# Mapping a nanobody interface on thioredoxin

## The patch around an aspartate

The most distinctive feature of this site is a single aspartate on a target helix, with valines on either side and alanines further along. It offers a negative charge and exposed backbone in a mostly greasy neighbourhood. The target is a thioredoxin from Alphaproteobacteria, and the binder is a nanobody. Structures here are modelled, and a computation, not an experiment, decides whether each change helps, hurts or leaves binding alone. Whether any of these designs really binds is unknown.

Target, thioredoxin: MSRRAAITGAALAAMATLAACSGAGGSTAAEGDIGIGAPEGAKVTVVEYASVTCGACAAWQASTYEAFKAKYITTNKIRFVFRELPTGPVDVAAAGFLTARCAGEDKYFDVVHEIMASQPELLGGGNPRTVLLRIANAAGLNEEQFTQCVSDPDNIAALETRVRQATEAGISGTPTFLVNGERIVGAPTLEALSTAIDAELAK

Starting nanobody: EVQLVESGGGLVQAGGSLRLSCVASGIVLRNLQYAWYRQPPGNERDWVATILFSRRTPADSVKGRFTVSRDNAKNTLYLQMNSLEPEDTATYYCWDVYVSIWGQGTLVTVSS

Numbering runs sequentially along each chain, so it differs from standard antibody schemes. The aspartate is the target's Asp91. In the starting model, the binder's Ala35, Tyr37 and Thr50 all touch it. CDR2 lies along a second target helix containing Ile156, Ala157 and Glu160, while CDR3 reaches towards Ala95, Asn127 and Arg129. This starting design is the first reference.

## Phe53 and the CDR3 loop

The first candidate carries F53D, in CDR2. What this substitution is predicted to do to binding, relative to the reference, is reduce it severely. In the reference, the binder's Phe53 rests on the target's Ile156 and Ala157. With Asp53 the model finds no reliable placement for the complex. A likely reason is that a charged carboxylate is a poor replacement for an aromatic ring on a nonpolar surface. The reference is unchanged.

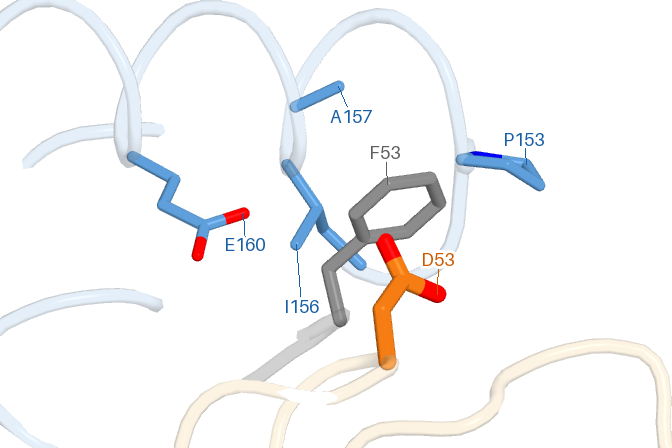
F53D in CDR2, laid onto the earlier design's pose, with the target's Pro153, Ile156, Ala157 and Glu160. Dashes in these pictures mark polar contacts in a single prediction; the text counts only contacts that most of the models share.

The next candidate combines N31Y + S100L, in CDR1 and CDR3. With the binder altered this way, its predicted grip on the target is greatly loosened. Asn31 makes only marginal contact with the target's Ser151, Pro153 and Ile156, whereas Ser100 forms a hydrogen bond through its own backbone to Asn127. Neither new side chain has a dependable modelled position. Both substitutions add bulk, which may be hard to accommodate, but the pair cannot show which one does the damage. The reference stays.

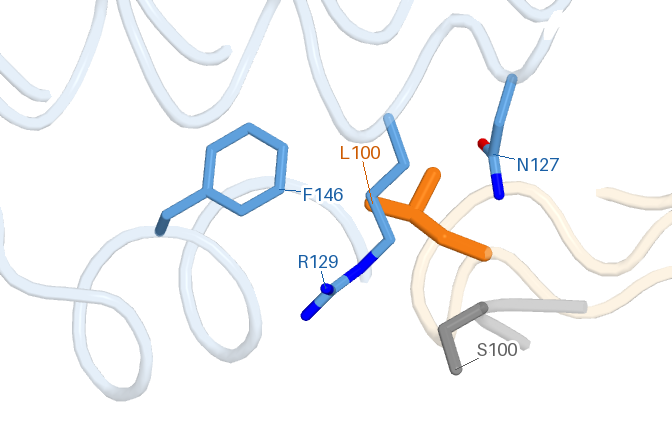
S100L in CDR3, laid onto the earlier design's pose, with the target's Asn127, Arg129 and Phe146.

S100G follows, at the same CDR3 position. If it is introduced into the binder, binding to the target is predicted to improve. The hydrogen bond to the target's Asn127 comes from the binder's backbone, so it survives the loss of the serine side chain. Elsewhere, the binder's Trp95 gains a hydrogen bond to Asp91. The serine hydroxyl therefore seems dispensable, though the contacts only partly explain the gain. S100G is carried forward in the new reference.

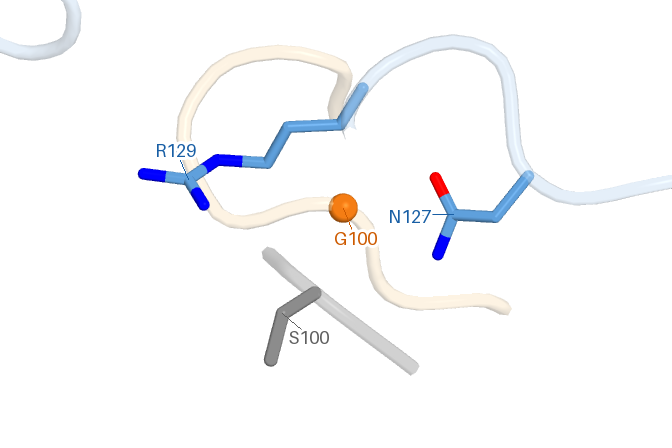
S100G in CDR3, with the target's Asn127 and Arg129.

## Asp91 and the neighbouring helices

Q33N shortens a CDR1 side chain while keeping its amide. Binding after this substitution is predicted to be far better than that of the reference. Gln33 uses its side chain to hydrogen-bond the backbone of the target's Val150. Asn33 instead bonds to the backbone of Asp91 and also packs against that residue. Trp95 gives up its hydrogen bond to Asp91, so the improvement is not a simple sum of added contacts. One inference is that the shorter amide is better suited to the polar surface at Asp91. Q33N joins S100G in the reference.

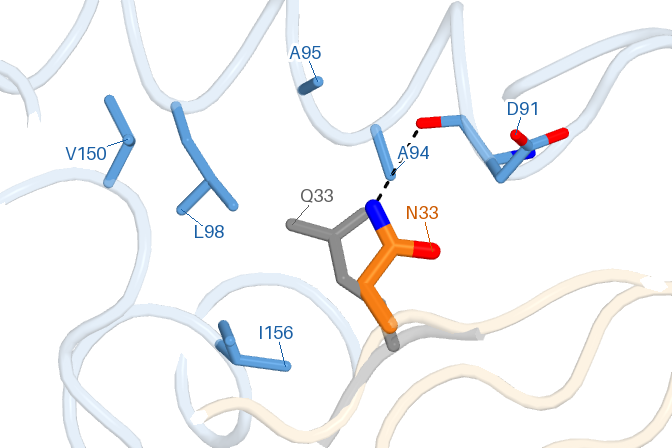
Q33N in CDR1, with the target's Asp91, Ala94, Ala95, Leu98, Val150 and Ile156.

F53D is now tried in this new background. LOG variant=F53D outcome: binder likely much looser than the reference. Here Phe53 sits against the target's Ala157 and Glu160, and again the Asp53 model gives no trustworthy arrangement. Besides losing the ring's nonpolar surface, the substitution puts a negative charge in a region that already holds Glu160, so repulsion may contribute. Phe53 is retained.

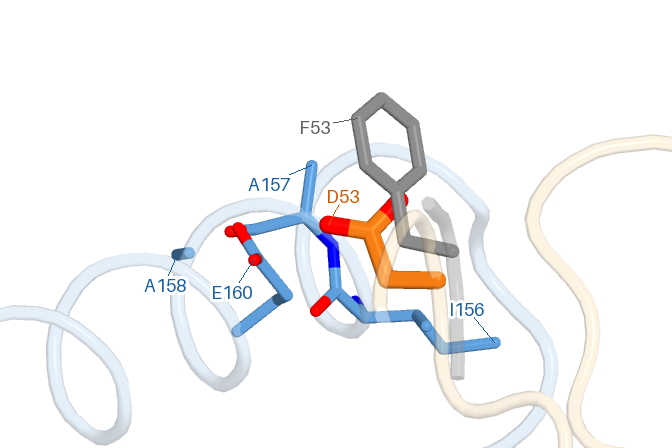
F53D in CDR2, laid onto the earlier design's pose, with the target's Ile156, Ala157, Ala158 and Glu160.

V97F + Y98L changes two adjacent CDR3 residues. Compared with the reference, the pair is predicted to preserve affinity for the target. Val97 touches only Pro128, but Phe97 spreads over Ala95, Pro128, Arg129, Leu132 and Phe146. In exchange, Leu98 lacks the side-chain hydrogen bond that Tyr98 makes to the backbone of Val150, although its own backbone still bonds to Arg129. It touches Thr147 and Ser151 but no longer Ala95, and Asn31 loses Ser151. The wider aromatic contact may offset the lost polar one. The reference does not change.

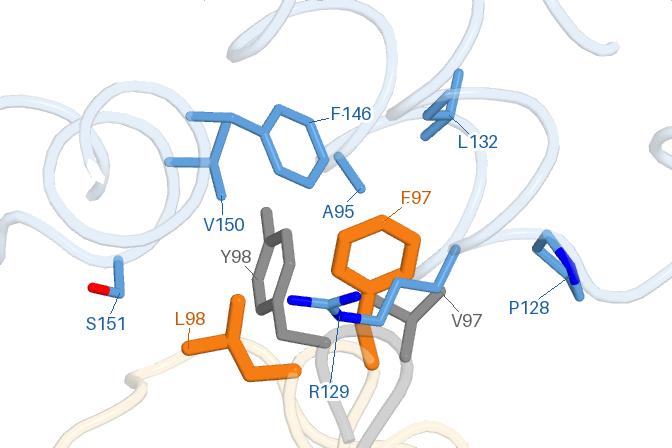
V97F + Y98L in CDR3, with the target's Ala95, Pro128, Arg129, Leu132, Phe146, Val150 and Ser151.

Y98L is then tested alone. What it is predicted to do to binding, relative to the reference, is reduce it. Leu98 still packs on the target's Thr147, Val150 and Ser151, but both hydrogen bonds of Tyr98 disappear: the side chain's to the Val150 backbone and the backbone's to Arg129. Thr50 also loses its bond to the Asp91 backbone. Additional packing by Leu52 and Phe53 does not make up the difference. Leucine cannot replace the tyrosine's hydroxyl, a plausible part of the cost. Tyr98 stays.

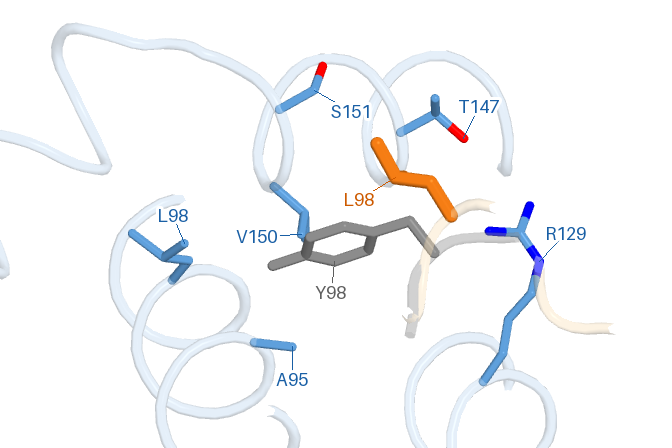
Y98L in CDR3, with the target's Ala95, Leu98, Arg129, Thr147, Val150 and Ser151.

## CDR1 and CDR2 against Asp91

N33S returns to the CDR1 position beside Asp91. The binder's predicted grip on the target is much loosened by it. Asn33 both packs on Asp91 and bonds to its backbone; Ser33 is left with only a marginal contact. New interactions appear, with Arg55 forming a salt bridge to Glu160 and Trp95 a hydrogen bond to Asp91, yet the prediction still falls sharply. Serine is polar but shorter, and probably cannot take over asparagine's role. Asn33 remains in the reference.

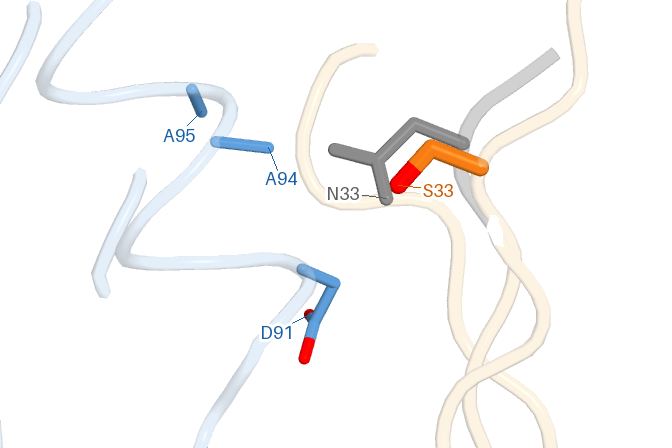
N33S in CDR1, with the target's Asp91, Ala94 and Ala95.

L52P alters the middle of CDR2. If it is introduced into the binder, binding to the target is predicted to weaken severely. Leu52 reaches Ala94, Ile156, Leu159 and Glu160, while Pro52 keeps only Ile156 and Glu160. Phe53 shifts to Val90, Ala94 and Leu159 and leaves Ala157, and Arg55 loses its packing on Glu160 and Val163. Proline's smaller, more rigid side chain may fill this nonpolar site less well. Leu52 is kept.

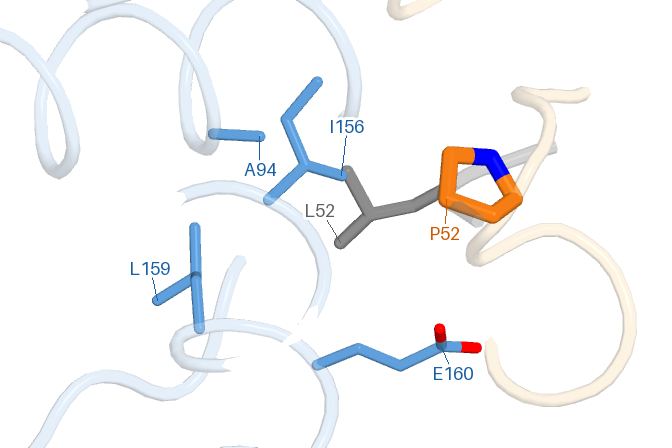
L52P in CDR2, with the target's Ala94, Ile156, Leu159 and Glu160.

T50A removes a hydroxyl facing Asp91. Binding after this substitution is predicted to be worse than that of the reference. Thr50 packs on Val90 and Asp91 and hydrogen-bonds the Asp91 backbone; Ala50 only packs on Asp91. Asn33 loses its own bond to that backbone too. Trp47 gains a hydrogen bond to Asp91, and Leu52 picks up Pro86 and Val90, without restoring the prediction. Alanine has no side-chain group to form the missing bond, which fits the decline. Thr50 stays.

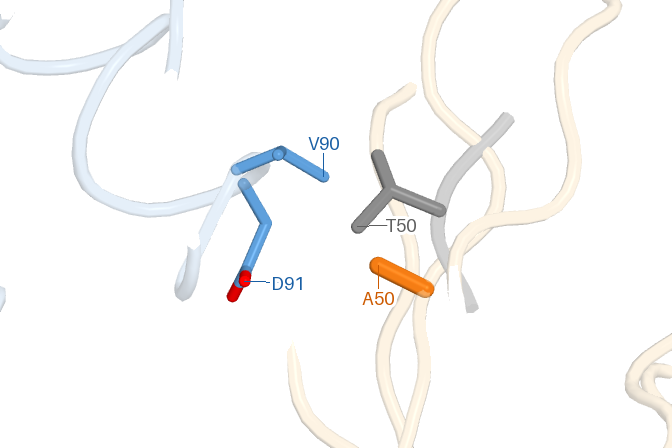
T50A in CDR2, with the target's Val90 and Asp91.

T57W + V97F enlarges one residue in CDR2 and one in CDR3. LOG variant=T57W+V97F outcome: binder likely tighter than the reference. Thr57 touches Val90 alone, whereas Trp57 covers Pro86, Val90 and Val163. Phe97 extends from Pro128 to Asp91, Val92, Ala95, Arg129 and Leu132, and its backbone takes over the hydrogen bond to Arg129 previously made by Tyr98. Arg55 exchanges packing on Glu160 and Val163 for a hydrogen bond to Thr167. Larger aromatic surfaces suit these largely nonpolar surroundings, but the gain belongs to the pair. Both substitutions enter the reference.

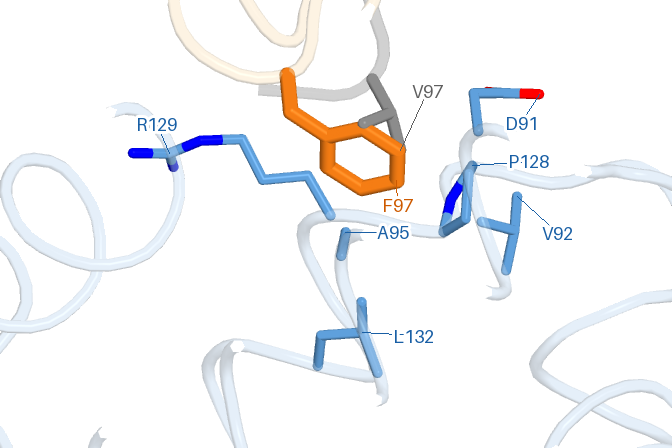
V97F in CDR3, with the target's Asp91, Val92, Ala95, Pro128, Arg129 and Leu132.

## Leu32, the Ala35 contact and Trp95

L32W enlarges a CDR1 residue. Compared with the reference, it is predicted to reduce affinity for the target. Leu32 packs on Pro153 and Ile156; Trp32 keeps Ile156 and adds Ser151 but leaves Pro153. Leu52 also loses Ile156, and Arg55 its hydrogen bond to Thr167. Trp95 and Tyr98 gain hydrogen bonds, to Asp91 and Arg129, that do not compensate. The larger ring system may disturb neighbouring contacts. Leu32 stays.

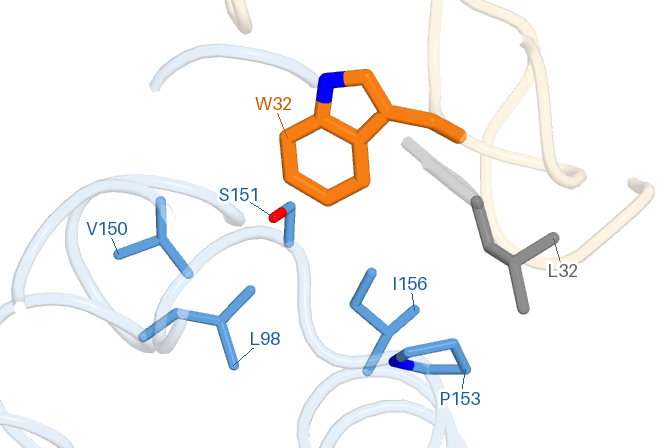
L32W in CDR1, with the target's Leu98, Val150, Ser151, Pro153 and Ile156.

A35R + G100Y places two large side chains where small residues stood. What the pair is predicted to do to binding, relative to the reference, is reduce it drastically. Ala35 packs on Asp91, and Gly100 bonds to Asn127 through its backbone; neither replacement has a reliable modelled position. Arginine's charge is opposite to Asp91's, but that attraction evidently does not rescue the pair. Size is a possible problem at either position, and the two effects cannot be separated. The reference is unchanged.

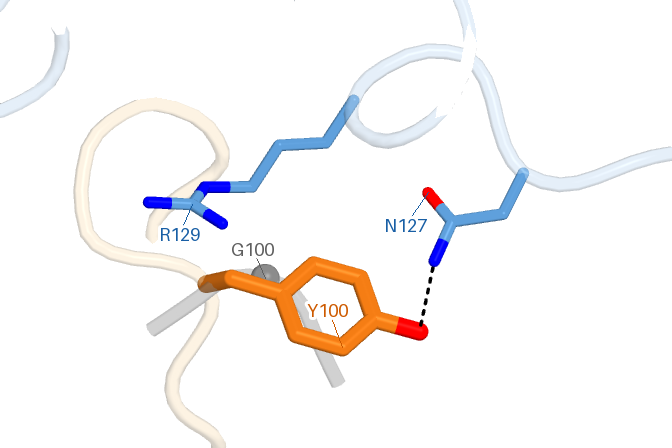
G100Y in CDR3, with the target's Asn127 and Arg129.

L32F puts a single aromatic ring at the CDR1 position. The binder's predicted grip on the target is loosened. Phe32 holds no steady contact with the target, losing both Pro153 and Ile156. Leu52 also leaves Ile156, Arg55 loses Thr167, and Phe97 loses Asp91. Phe53 gains Ile156 and Trp95 a bond to Asp91, but the prediction still drops. As with tryptophan, being nonpolar is not enough; the shape of leucine seems to fit better. It is retained.

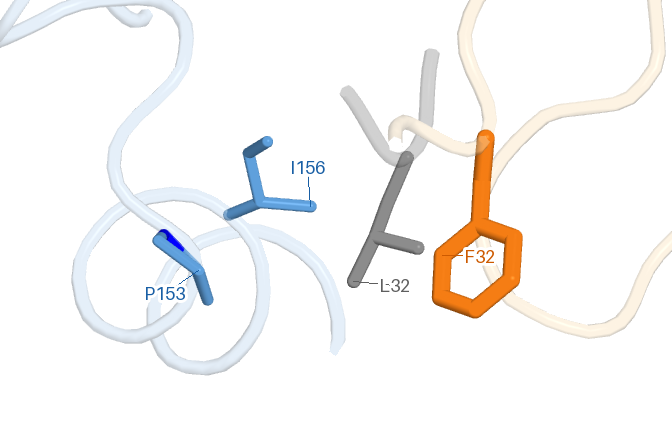
L32F in CDR1, with the target's Pro153 and Ile156.

L52V + R55Y modifies two CDR2 residues. If the pair is introduced into the binder, binding to the target is predicted to weaken. Val52 makes only marginal contact with Val90, Ala94 and Ile156, where Leu52 packs firmly on the latter two. Tyr55 lies loosely near Glu160 and Arg164 and lacks Arg55's hydrogen bond to Thr167. Ser54 gains one to Glu160. Valine's shorter side chain may reach less well, but the pair leaves each share of the loss unresolved. Neither substitution is adopted.

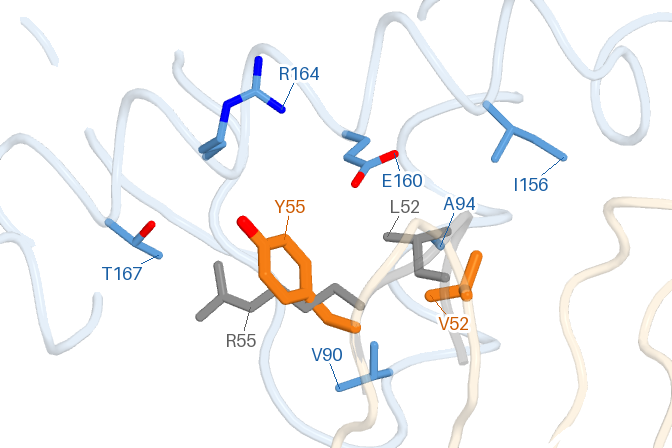
L52V + R55Y in CDR2, with the target's Val90, Ala94, Ile156, Glu160, Arg164 and Thr167.

W95Q replaces an aromatic CDR3 residue with a polar one. Binding after this substitution is predicted to be worse than that of the reference. Trp95 packs on Asn127 and Pro128, while Gln95 makes only slight contact with Asp91. Thr50 loses a hydrogen bond to Asp91 and Phe97 its packing there; Tyr98 gains Ala95 and Val150. Glutamine offers much less nonpolar surface, which may explain the weaker result. Trp95 is kept.

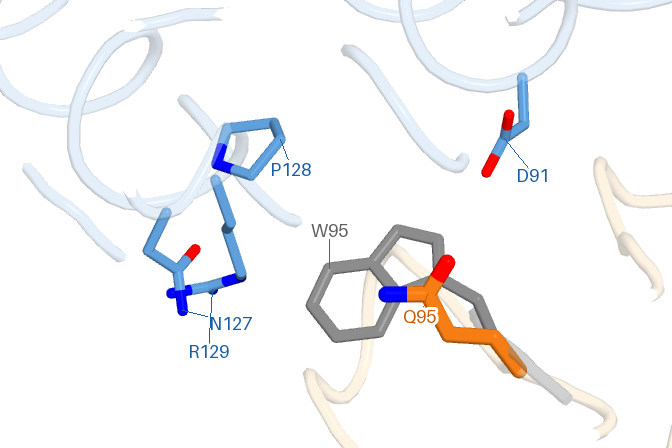
W95Q in CDR3, with the target's Asp91, Asn127, Pro128 and Arg129.

The overall best is therefore the design carrying Q33N + T57W + V97F + S100G, predicted to bind far better than the starting nanobody.

Final nanobody: EVQLVESGGGLVQAGGSLRLSCVASGIVLRNLNYAWYRQPPGNERDWVATILFSRRWPADSVKGRFTVSRDNAKNTLYLQMNSLEPEDTATYYCWDFYVGIWGQGTLVTVSS

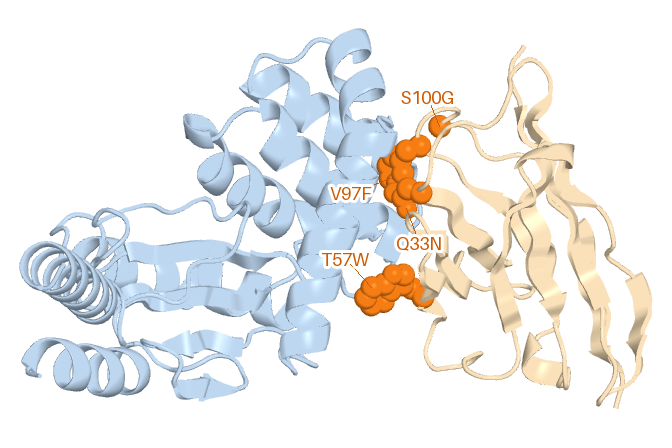
The whole final complex, with the target in pale blue, the binder in pale orange and the side chains that differ from the start as orange spheres.

## What this target wants from a binder

Around the target's Asp91, the predictions favor compact polar side chains. Asn33 is preferred to both glutamine and serine, and Thr50 to alanine. Adding a positive charge at position 35 has no support, though arginine was tried there only alongside G100Y.

Against the helix bearing Ile156, they favor well-fitted nonpolar residues: Leu32 over tryptophan or phenylalanine, Leu52 over proline, and Phe53 over aspartate in both backgrounds tested. Valine at 52 also looks unpromising, but it was tested only with R55Y.

On the CDR3 side, Trp95 is favored over glutamine beside Asn127 and Pro128. Phe97 offers broad contact, and Trp57 does the same at the CDR2 edge, although their shared gain cannot be divided. Tyr98 is preferred to leucine when Val97 is present; with Phe97 the exchange comes out level. At position 100, glycine is favored over serine, while leucine and tyrosine appear only in pairs that fare badly.

What to avoid, then, is negative charge at 53, lost hydrogen bonding beside Asp91, and the assumption that a larger side chain always helps.